The binder covered a largely basic surface on a Fur family transcriptional regulator from Spirosoma, formed by two helices, the loops leading into them and neighbouring strands. All structures and binding effects described here were computed, and none was measured.

Target sequence: MDQELVDKIRDYARQNGFRPAKKREVVALSLSQFEHGIDGDSLWSFLRNEHPSISRGTVYSSLKWLTESGIITRKVRDDRVYIFSLQPM

Starting design, a 92-residue minibinder: SLLAELEEFVEMAEEFGLSPEDLFETAEDKIDDVEDYLGEDAEEDLKEAEEILEFVRMLGKLFPEAKEEQKRLEKKIKKLMKKIKELKAANQ

The two are predicted to dock like this:
Amino acid sequence: MDQELVDKIRDYARQNGFRPAKKREVVALSLSQFEHGIDGDSLWSFLRNEHPSISRGTVYSSLKWLTESGIITRKVRDDRVYIFSLQPM
Amino acid sequence: SLLAELEEFVEMAEEFGLSPEDLFETAEDKIDDVEDYLGEDAEEDLKEAEEILEFVRMLGKLFPEAKEEQKRLEKKIKKLMKKIKELKAANQ
């Protein structure tokens, strides 16, 4: 499961000329813990516990990349907050 | 490209509620990514470092109040570029 997600990320990156990014993979893997999705600020707060150097900007740039690659989905909640979740495999 | 990805990200910064500090921190993380993944292709590594430098300069134009952070990151990038060139020379 985790390896399948990492392989998908790396395949897309290779096919499109992107350099590997460990923090991007960390962001994607963390989303598996939130069955109903999570907003970017809450995800950043969660990630800082194990990855204290991860920046808010890196979290959002990773979420943007993952959404555009089709690996995660983005939804807009009633209060205009973006909610991110893994796409079903 | 890395530069195109970062430029598109800046265009969405308002939508994500990102501050200038957040954008400069993103640039710094990209510098670290290049340094952490220095590969066998020094020319590609150098190209990406140059693209991050251009991005940092663009951020400095957009946010003139952050000149000190712009200068700090430019120095960090230039050190990385020097390191890449030295590694390339040592491998030839």

At the start, the binder's first helix and following loop lay against target Tyr60, Lys64 and Tyr82. Its second helix ran past target Arg56, Ser55 and Lys23, and its third reached target Arg19. Below, residues belong to the binder unless assigned to the target.

The first mutant changed glutamate 25 to glycine and aspartate 33 to glutamate, and the predicted advantage over the starting design was large. In the second helix, Asp33 had only grazed target Ala21 and Arg19. Glu33, one methylene longer, lay against target Ala21 and Lys22 and hydrogen-bonded to the backbone of target Lys22 and Lys23, while Gly25 gave up most of the contact with target Ser55. The added reach plausibly helped, although neither change was tested alone. Both were carried forward.

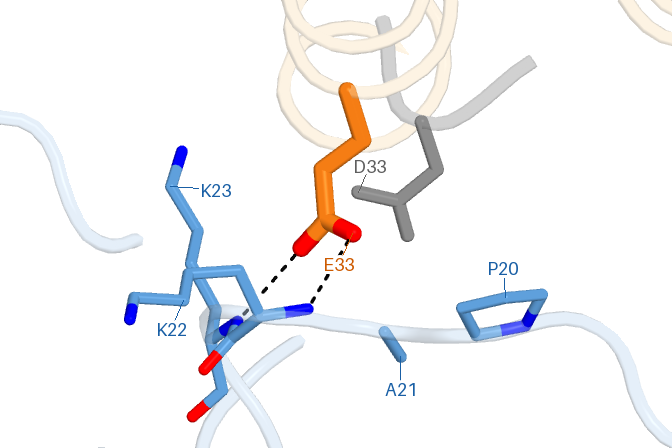
Aspartate 33 to glutamate beside target Pro20, Ala21, Lys22 and Lys23, with the old side chain gray, the new one orange and target residues blue. These views use one predicted model apiece and draw its polar contacts as dashes; some don't hold up in repeat predictions, and the text doesn't count them.

Changing glycine 17 to tryptophan and aspartate 22 to serine made predicted binding far worse than in the best design so far. The backbone of Gly17, in the loop after the first helix, had hydrogen-bonded to target Arg56, and Asp22 had formed a salt bridge with the same arginine. The mutant could not be placed reliably on the target, so its contacts were unknown. Bulk in the loop or the missing charge could have been responsible.

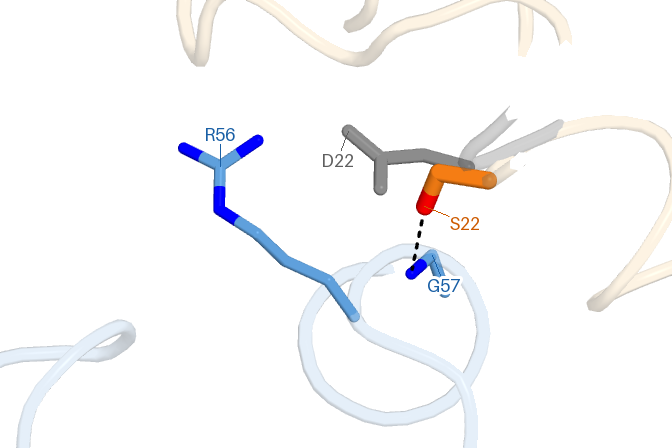
Aspartate 22 to serine, with target Arg56 and Gly57.

Glycine 17 to alanine, with glutamate 33 to tyrosine, was expected to weaken the complex greatly. Ala17 lost the hydrogen bond to target Arg56. Tyr33 still lay against target Ala21 and Lys22, but traded the backbone hydrogen bonds at target Lys22 and Lys23 for one at target Pro20. A carboxylate probably suited the start of this target helix, where backbone amides are typically exposed, better than a ring did.

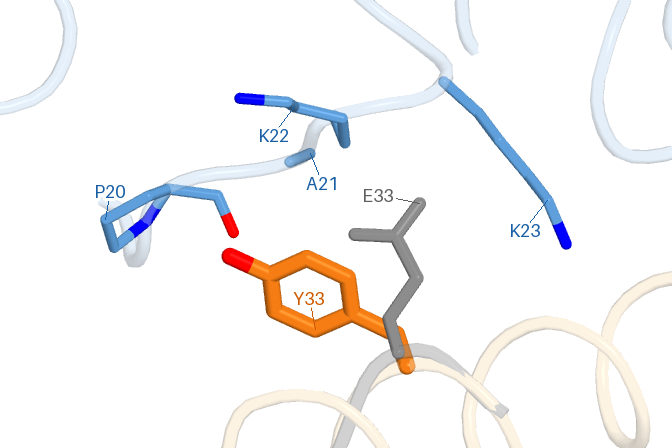
Glutamate 33 to tyrosine, with target Pro20, Ala21, Lys22 and Lys23.

For lysine 30 to glutamine with glutamate 35 to tyrosine, the computed verdict was a gain. Neither second-helix position touched the target steadily before or after, so direct contacts did not explain it. Nearby, Asp32 gained a salt bridge with target Lys23 and Asp36 came against target Lys22, suggesting an indirect effect. This mutant became the best design so far.

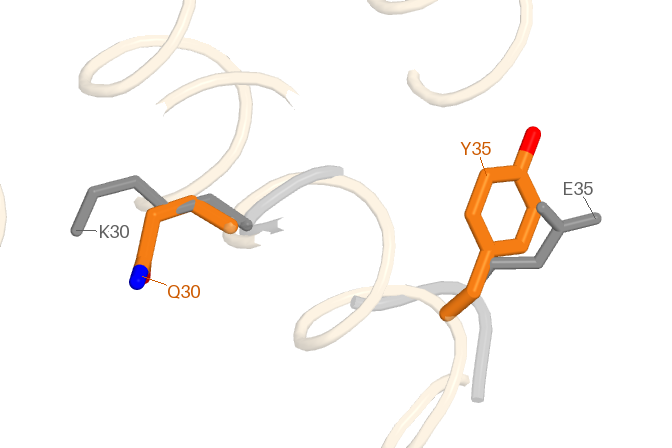
Lysine 30 to glutamine and glutamate 35 to tyrosine, with no target residue close enough to be drawn.

Leucine 18 to methionine with glutamate 44 to arginine was neither a gain nor a loss in predicted binding. Met18 rested on target Arg56 and Tyr60 as leucine had, consistent with one flexible hydrophobic side chain replacing another. Arg44, in the third helix, newly touched target Arg19, as did Gln30 and Glu33, without net benefit. Neither change was kept.

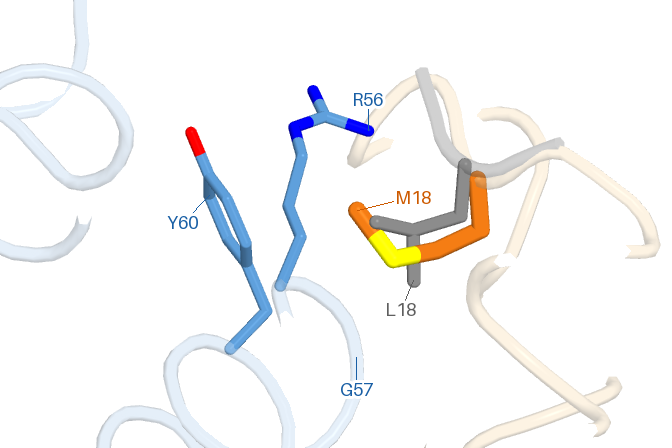
Leucine 18 to methionine, with target Arg56, Gly57 and Tyr60.

Phenylalanine 9 to isoleucine with tyrosine 37 to phenylalanine tied with the best design so far in the predictions and was set aside. In the first helix, Ile9 kept contact with target Ser61 but not target Gly57 or Tyr60, which Leu18 and Met12 respectively took up. Phe37 covered target Pro20 and Lys22 as tyrosine had, suggesting that the hydroxyl was dispensable in this design.

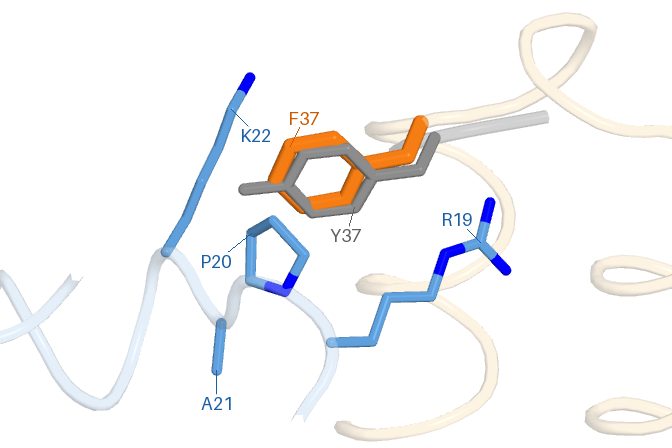
Tyrosine 37 to phenylalanine, with target Arg19, Pro20, Ala21 and Lys22.

With leucine 18 to phenylalanine and tyrosine 37 to glutamate, the computed result was much worse. Phe18 retained the contacts with target Arg56 and Tyr60 and added target Gly57, whereas Glu37 kept target Pro20 but lost target Lys22. The contacts did not clearly account for so large a drop; a rigid ring may have fitted the loop poorly, or glutamate may have suited position 37 badly.

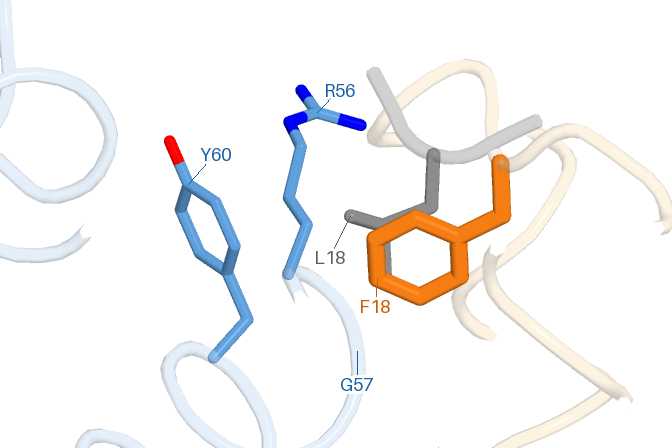
Leucine 18 to phenylalanine, with target Arg56, Gly57 and Tyr60.

The combination of glycine 17 to glutamate and aspartate 29 to glutamine was predicted to weaken the complex sharply. Glu17 preserved the backbone hydrogen bond to target Arg56. Asp29, in the second helix, had formed a salt bridge with target Lys23 and hydrogen bonds to target Ser55 and Thr58. Gln29 stayed in contact but made none of these bonds, perhaps because it was too long, and Asp32 also lost its salt bridge.

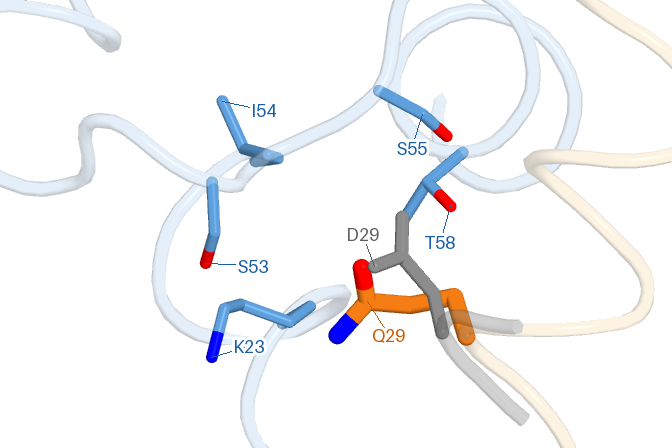
Aspartate 29 to glutamine, with target Lys23, Ser53, Ile54, Ser55 and Thr58.

Glutamate 5 to leucine with leucine 18 to glutamate registered as a large predicted loss. Near the binder's amino terminus, Leu5 gave up a salt bridge with target Arg24 and contact with target Phe18. Glu18 only brushed target Arg56 and Tyr60, on which leucine had rested. A carboxylate was probably a poor substitute against the tyrosine ring, even with an arginine nearby.

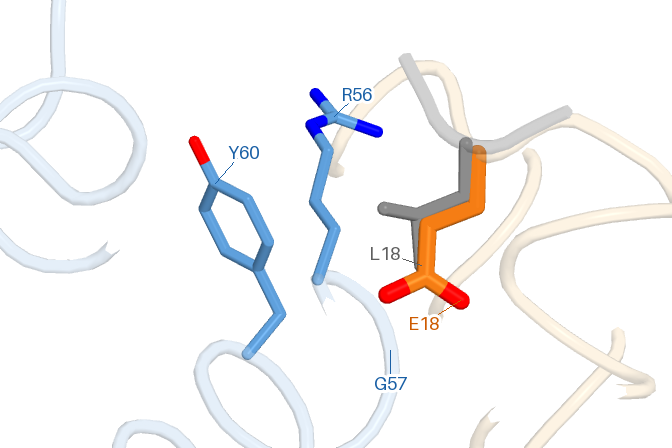
Leucine 18 to glutamate, with target Arg56, Gly57 and Tyr60.

Changing phenylalanine 9 to tryptophan and glutamate 33 to tyrosine was a long step backward in modelled binding. Despite its size, Trp9 left target Gly57 and Tyr60 and scarcely reached target Ser61. Tyr33 touched only target Lys22, with no backbone hydrogen bonds, and Asp29 no longer nestled against target Lys23 and Thr58. Both mutants carrying Tyr33 had thus fared badly, though each had a second change.

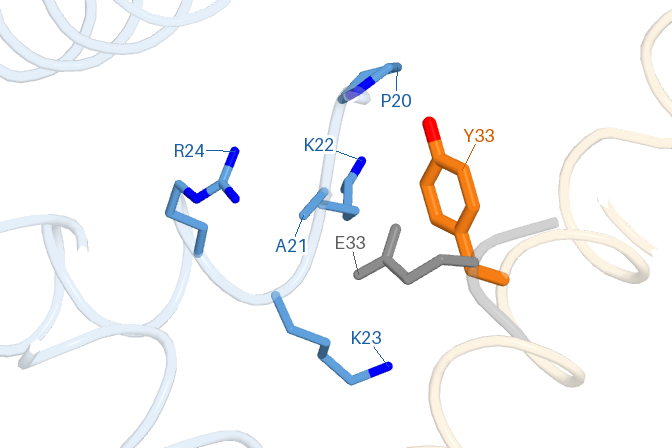
Glutamate 33 to tyrosine, with target Pro20, Ala21, Lys22, Lys23 and Arg24.

When phenylalanine 9 to glycine was paired with leucine 18 to methionine, the predicted advantage lay with the best design so far. Gly9 made no steady contact, and Met18 now lost target Tyr60, although Met12 moved against it. Since Met18 had been tolerated earlier, removal of the Phe9 side chain was the likelier cause; glycine both strips hydrophobic surface and tends to destabilize helices.

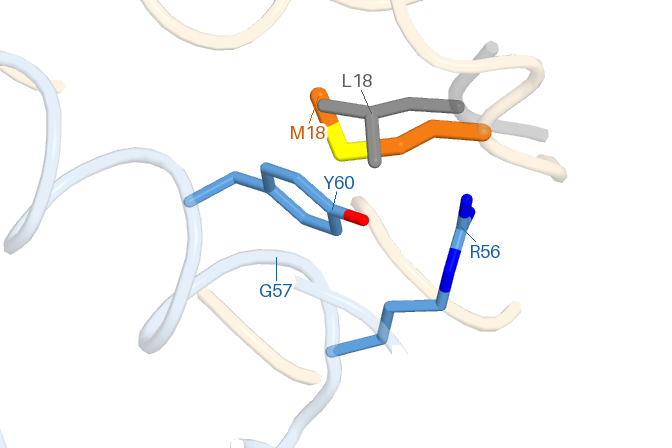
Leucine 18 to methionine, with target Arg56, Gly57 and Tyr60.

Phenylalanine 16 to tryptophan with glutamate 44 to serine was neutral in the predictions and was not retained. At the end of the first helix, Trp16 lay against target Tyr60, Lys64 and Tyr82, just as phenylalanine had, while Ser44 only skimmed target Arg19. This aromatic patch apparently had room for a larger ring but did not reward it.

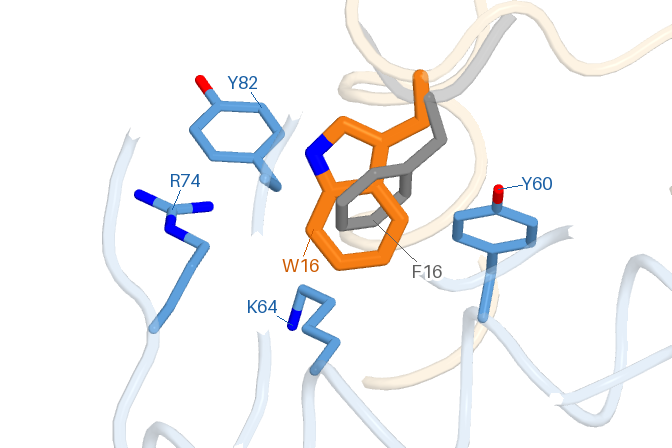
Phenylalanine 16 to tryptophan, with target Tyr60, Lys64, Arg74 and Tyr82.

Glutamate 5 to proline, together with aspartate 36 to tyrosine, was expected to strengthen the complex. Pro5 lost the contacts with target Phe18 and Arg24, so these were apparently dispensable. In the second helix, Tyr36 lay against target Lys22 as aspartate had, and Tyr37 gained a hydrogen bond to that lysine's backbone. An aromatic ring can cover a lysine's aliphatic stem well, but neither change was isolated. Both were carried forward.

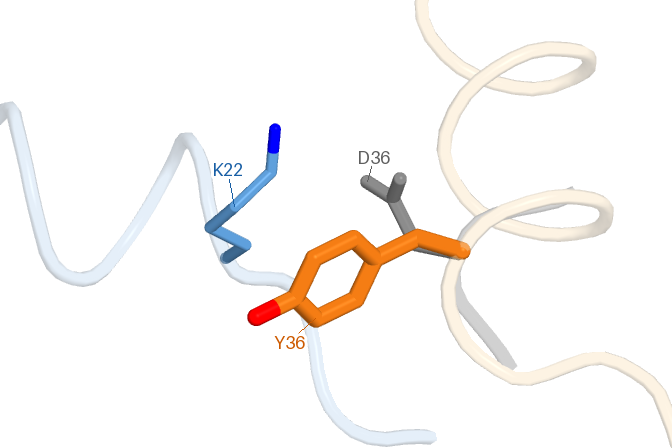
Aspartate 36 to tyrosine, with target Lys22.

For threonine 26 to arginine with glutamate 44 to isoleucine, the computed verdict was neutral, and neither was adopted. Arg26, in the second helix, kept the contacts with target Ser55 and Gly57 but exchanged a hydrogen bond to the backbone of target Thr58 for one to target Ser61. Ile44 settled against target Arg19. The exchange may have been roughly even, and extra contact at position 44 again brought no evident benefit.

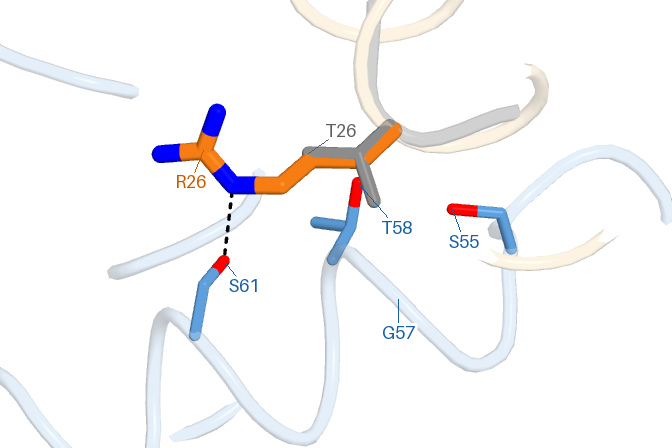
Threonine 26 to arginine, with target Ser55, Gly57, Thr58 and Ser61.

Glutamate 8 to tyrosine with aspartate 29 to phenylalanine fell far behind the best design so far in predicted binding. Tyr8 added a first-helix contact with target Lys64. Phe29 lay against target Lys23, Ile54 and Thr58 but could make none of the aspartate's polar bonds, and Asp32 lost its salt bridge with target Lys23. Hydrophobic contact seemed unable to replace hydrogen bonding at this site.

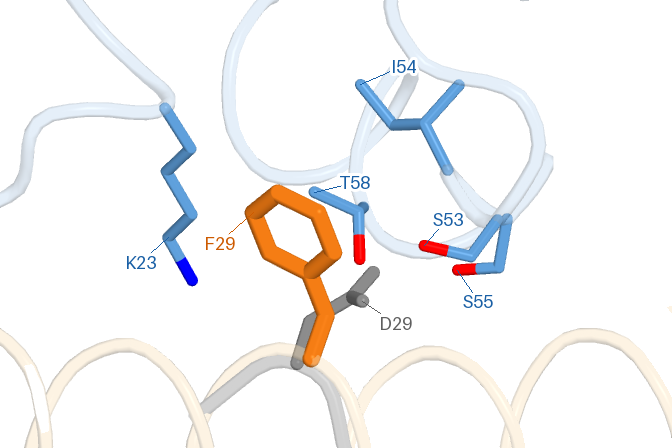
Aspartate 29 to phenylalanine, with target Lys23, Ser53, Ile54, Ser55 and Thr58.

Phenylalanine 16 to leucine with leucine 18 to alanine lost heavily to the best design so far in the predictions. Leu16 kept target Tyr60 but lost target Tyr82 and Phe84, and Ala18 hardly reached target Arg56. The backbone hydrogen bonds from positions 16 and 17 to that arginine disappeared, as did the salt bridge between Glu15 and target Arg74. Shrinking both side chains probably loosened this whole end of the interface.

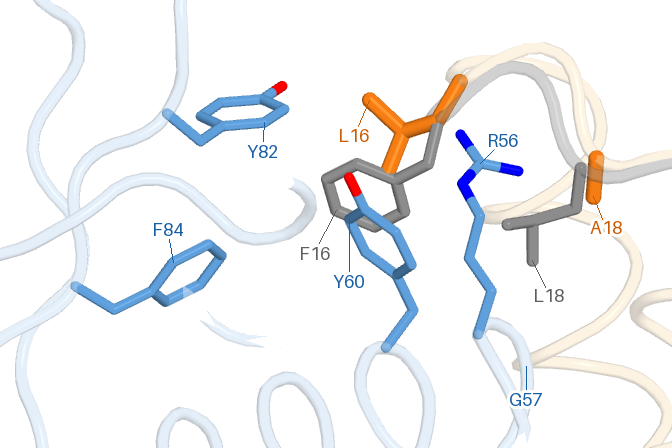
Phenylalanine 16 to leucine and leucine 18 to alanine, with target Arg56, Gly57, Tyr60, Tyr82 and Phe84.

Aspartate 29 to asparagine with tyrosine 37 to lysine left predicted binding about the same, and neither was kept. Asn29 lost the salt bridge with target Lys23 but preserved the hydrogen bonds to target Ser55 and Thr58 and added one to the backbone of target Ser53. Set beside the glutamine and phenylalanine mutants, this suggested that length and hydrogen bonding mattered more than charge. Lys37 left target Lys22, hydrogen-bonded to the backbone of target Pro20 and lay against target Arg19 despite their like charges.

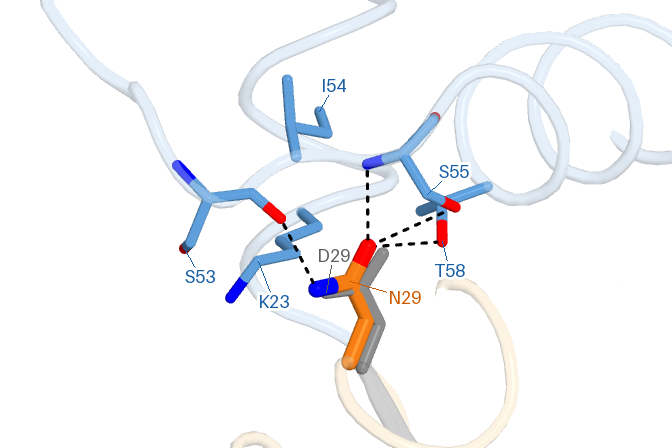
Aspartate 29 to asparagine, with target Lys23, Ser53, Ile54, Ser55 and Thr58.

The best design overall carried Pro5, Gly25, Gln30, Glu33, Tyr35 and Tyr36. It had a confidently modelled interface and was predicted to bind far better than the starting design.

Final design: SLLAPLEEFVEMAEEFGLSPEDLFGTAEDQIDEVYYYLGEDAEEDLKEAEEILEFVRMLGKLFPEAKEEQKRLEKKIKKLMKKIKELKAANQ

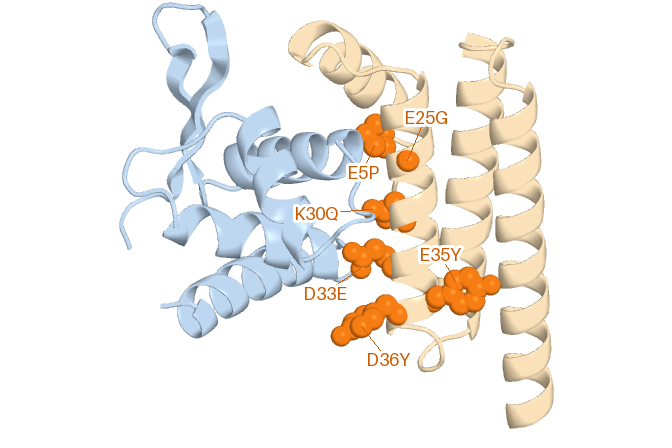
The final complex, with the target pale blue, the binder pale orange and side chains that differ from the start as orange spheres.

Because changes came in pairs, the preferences of single positions remained inferences. Around target Tyr60, Tyr82 and Phe84, the predictions favored an aromatic residue at binder position 16 and a flexible hydrophobic one at 18, preferably leucine. Phenylalanine or isoleucine served at 9, by target Ser61. Gly17 and Asp22 held target Arg56, and Glu15 paired with target Arg74. Along the second helix, the predictions favored a short hydrogen-bonding side chain at 29 for target Ser55 and Thr58, and glutamate at 33 for the backbone of target Lys22 and Lys23. Asp32 paired with target Lys23, and tyrosines at 36 and 37 covered target Lys22 and Pro20, although 37 also accepted phenylalanine or lysine. Positions 26 and 44 appeared permissive. The predictions argued against replacing Gly17, placing a small, charged or aromatic residue at 18, shrinking Phe16, using glycine or tryptophan at 9, lengthening or enlarging Asp29, and introducing tyrosine at 33 or glutamate at 37.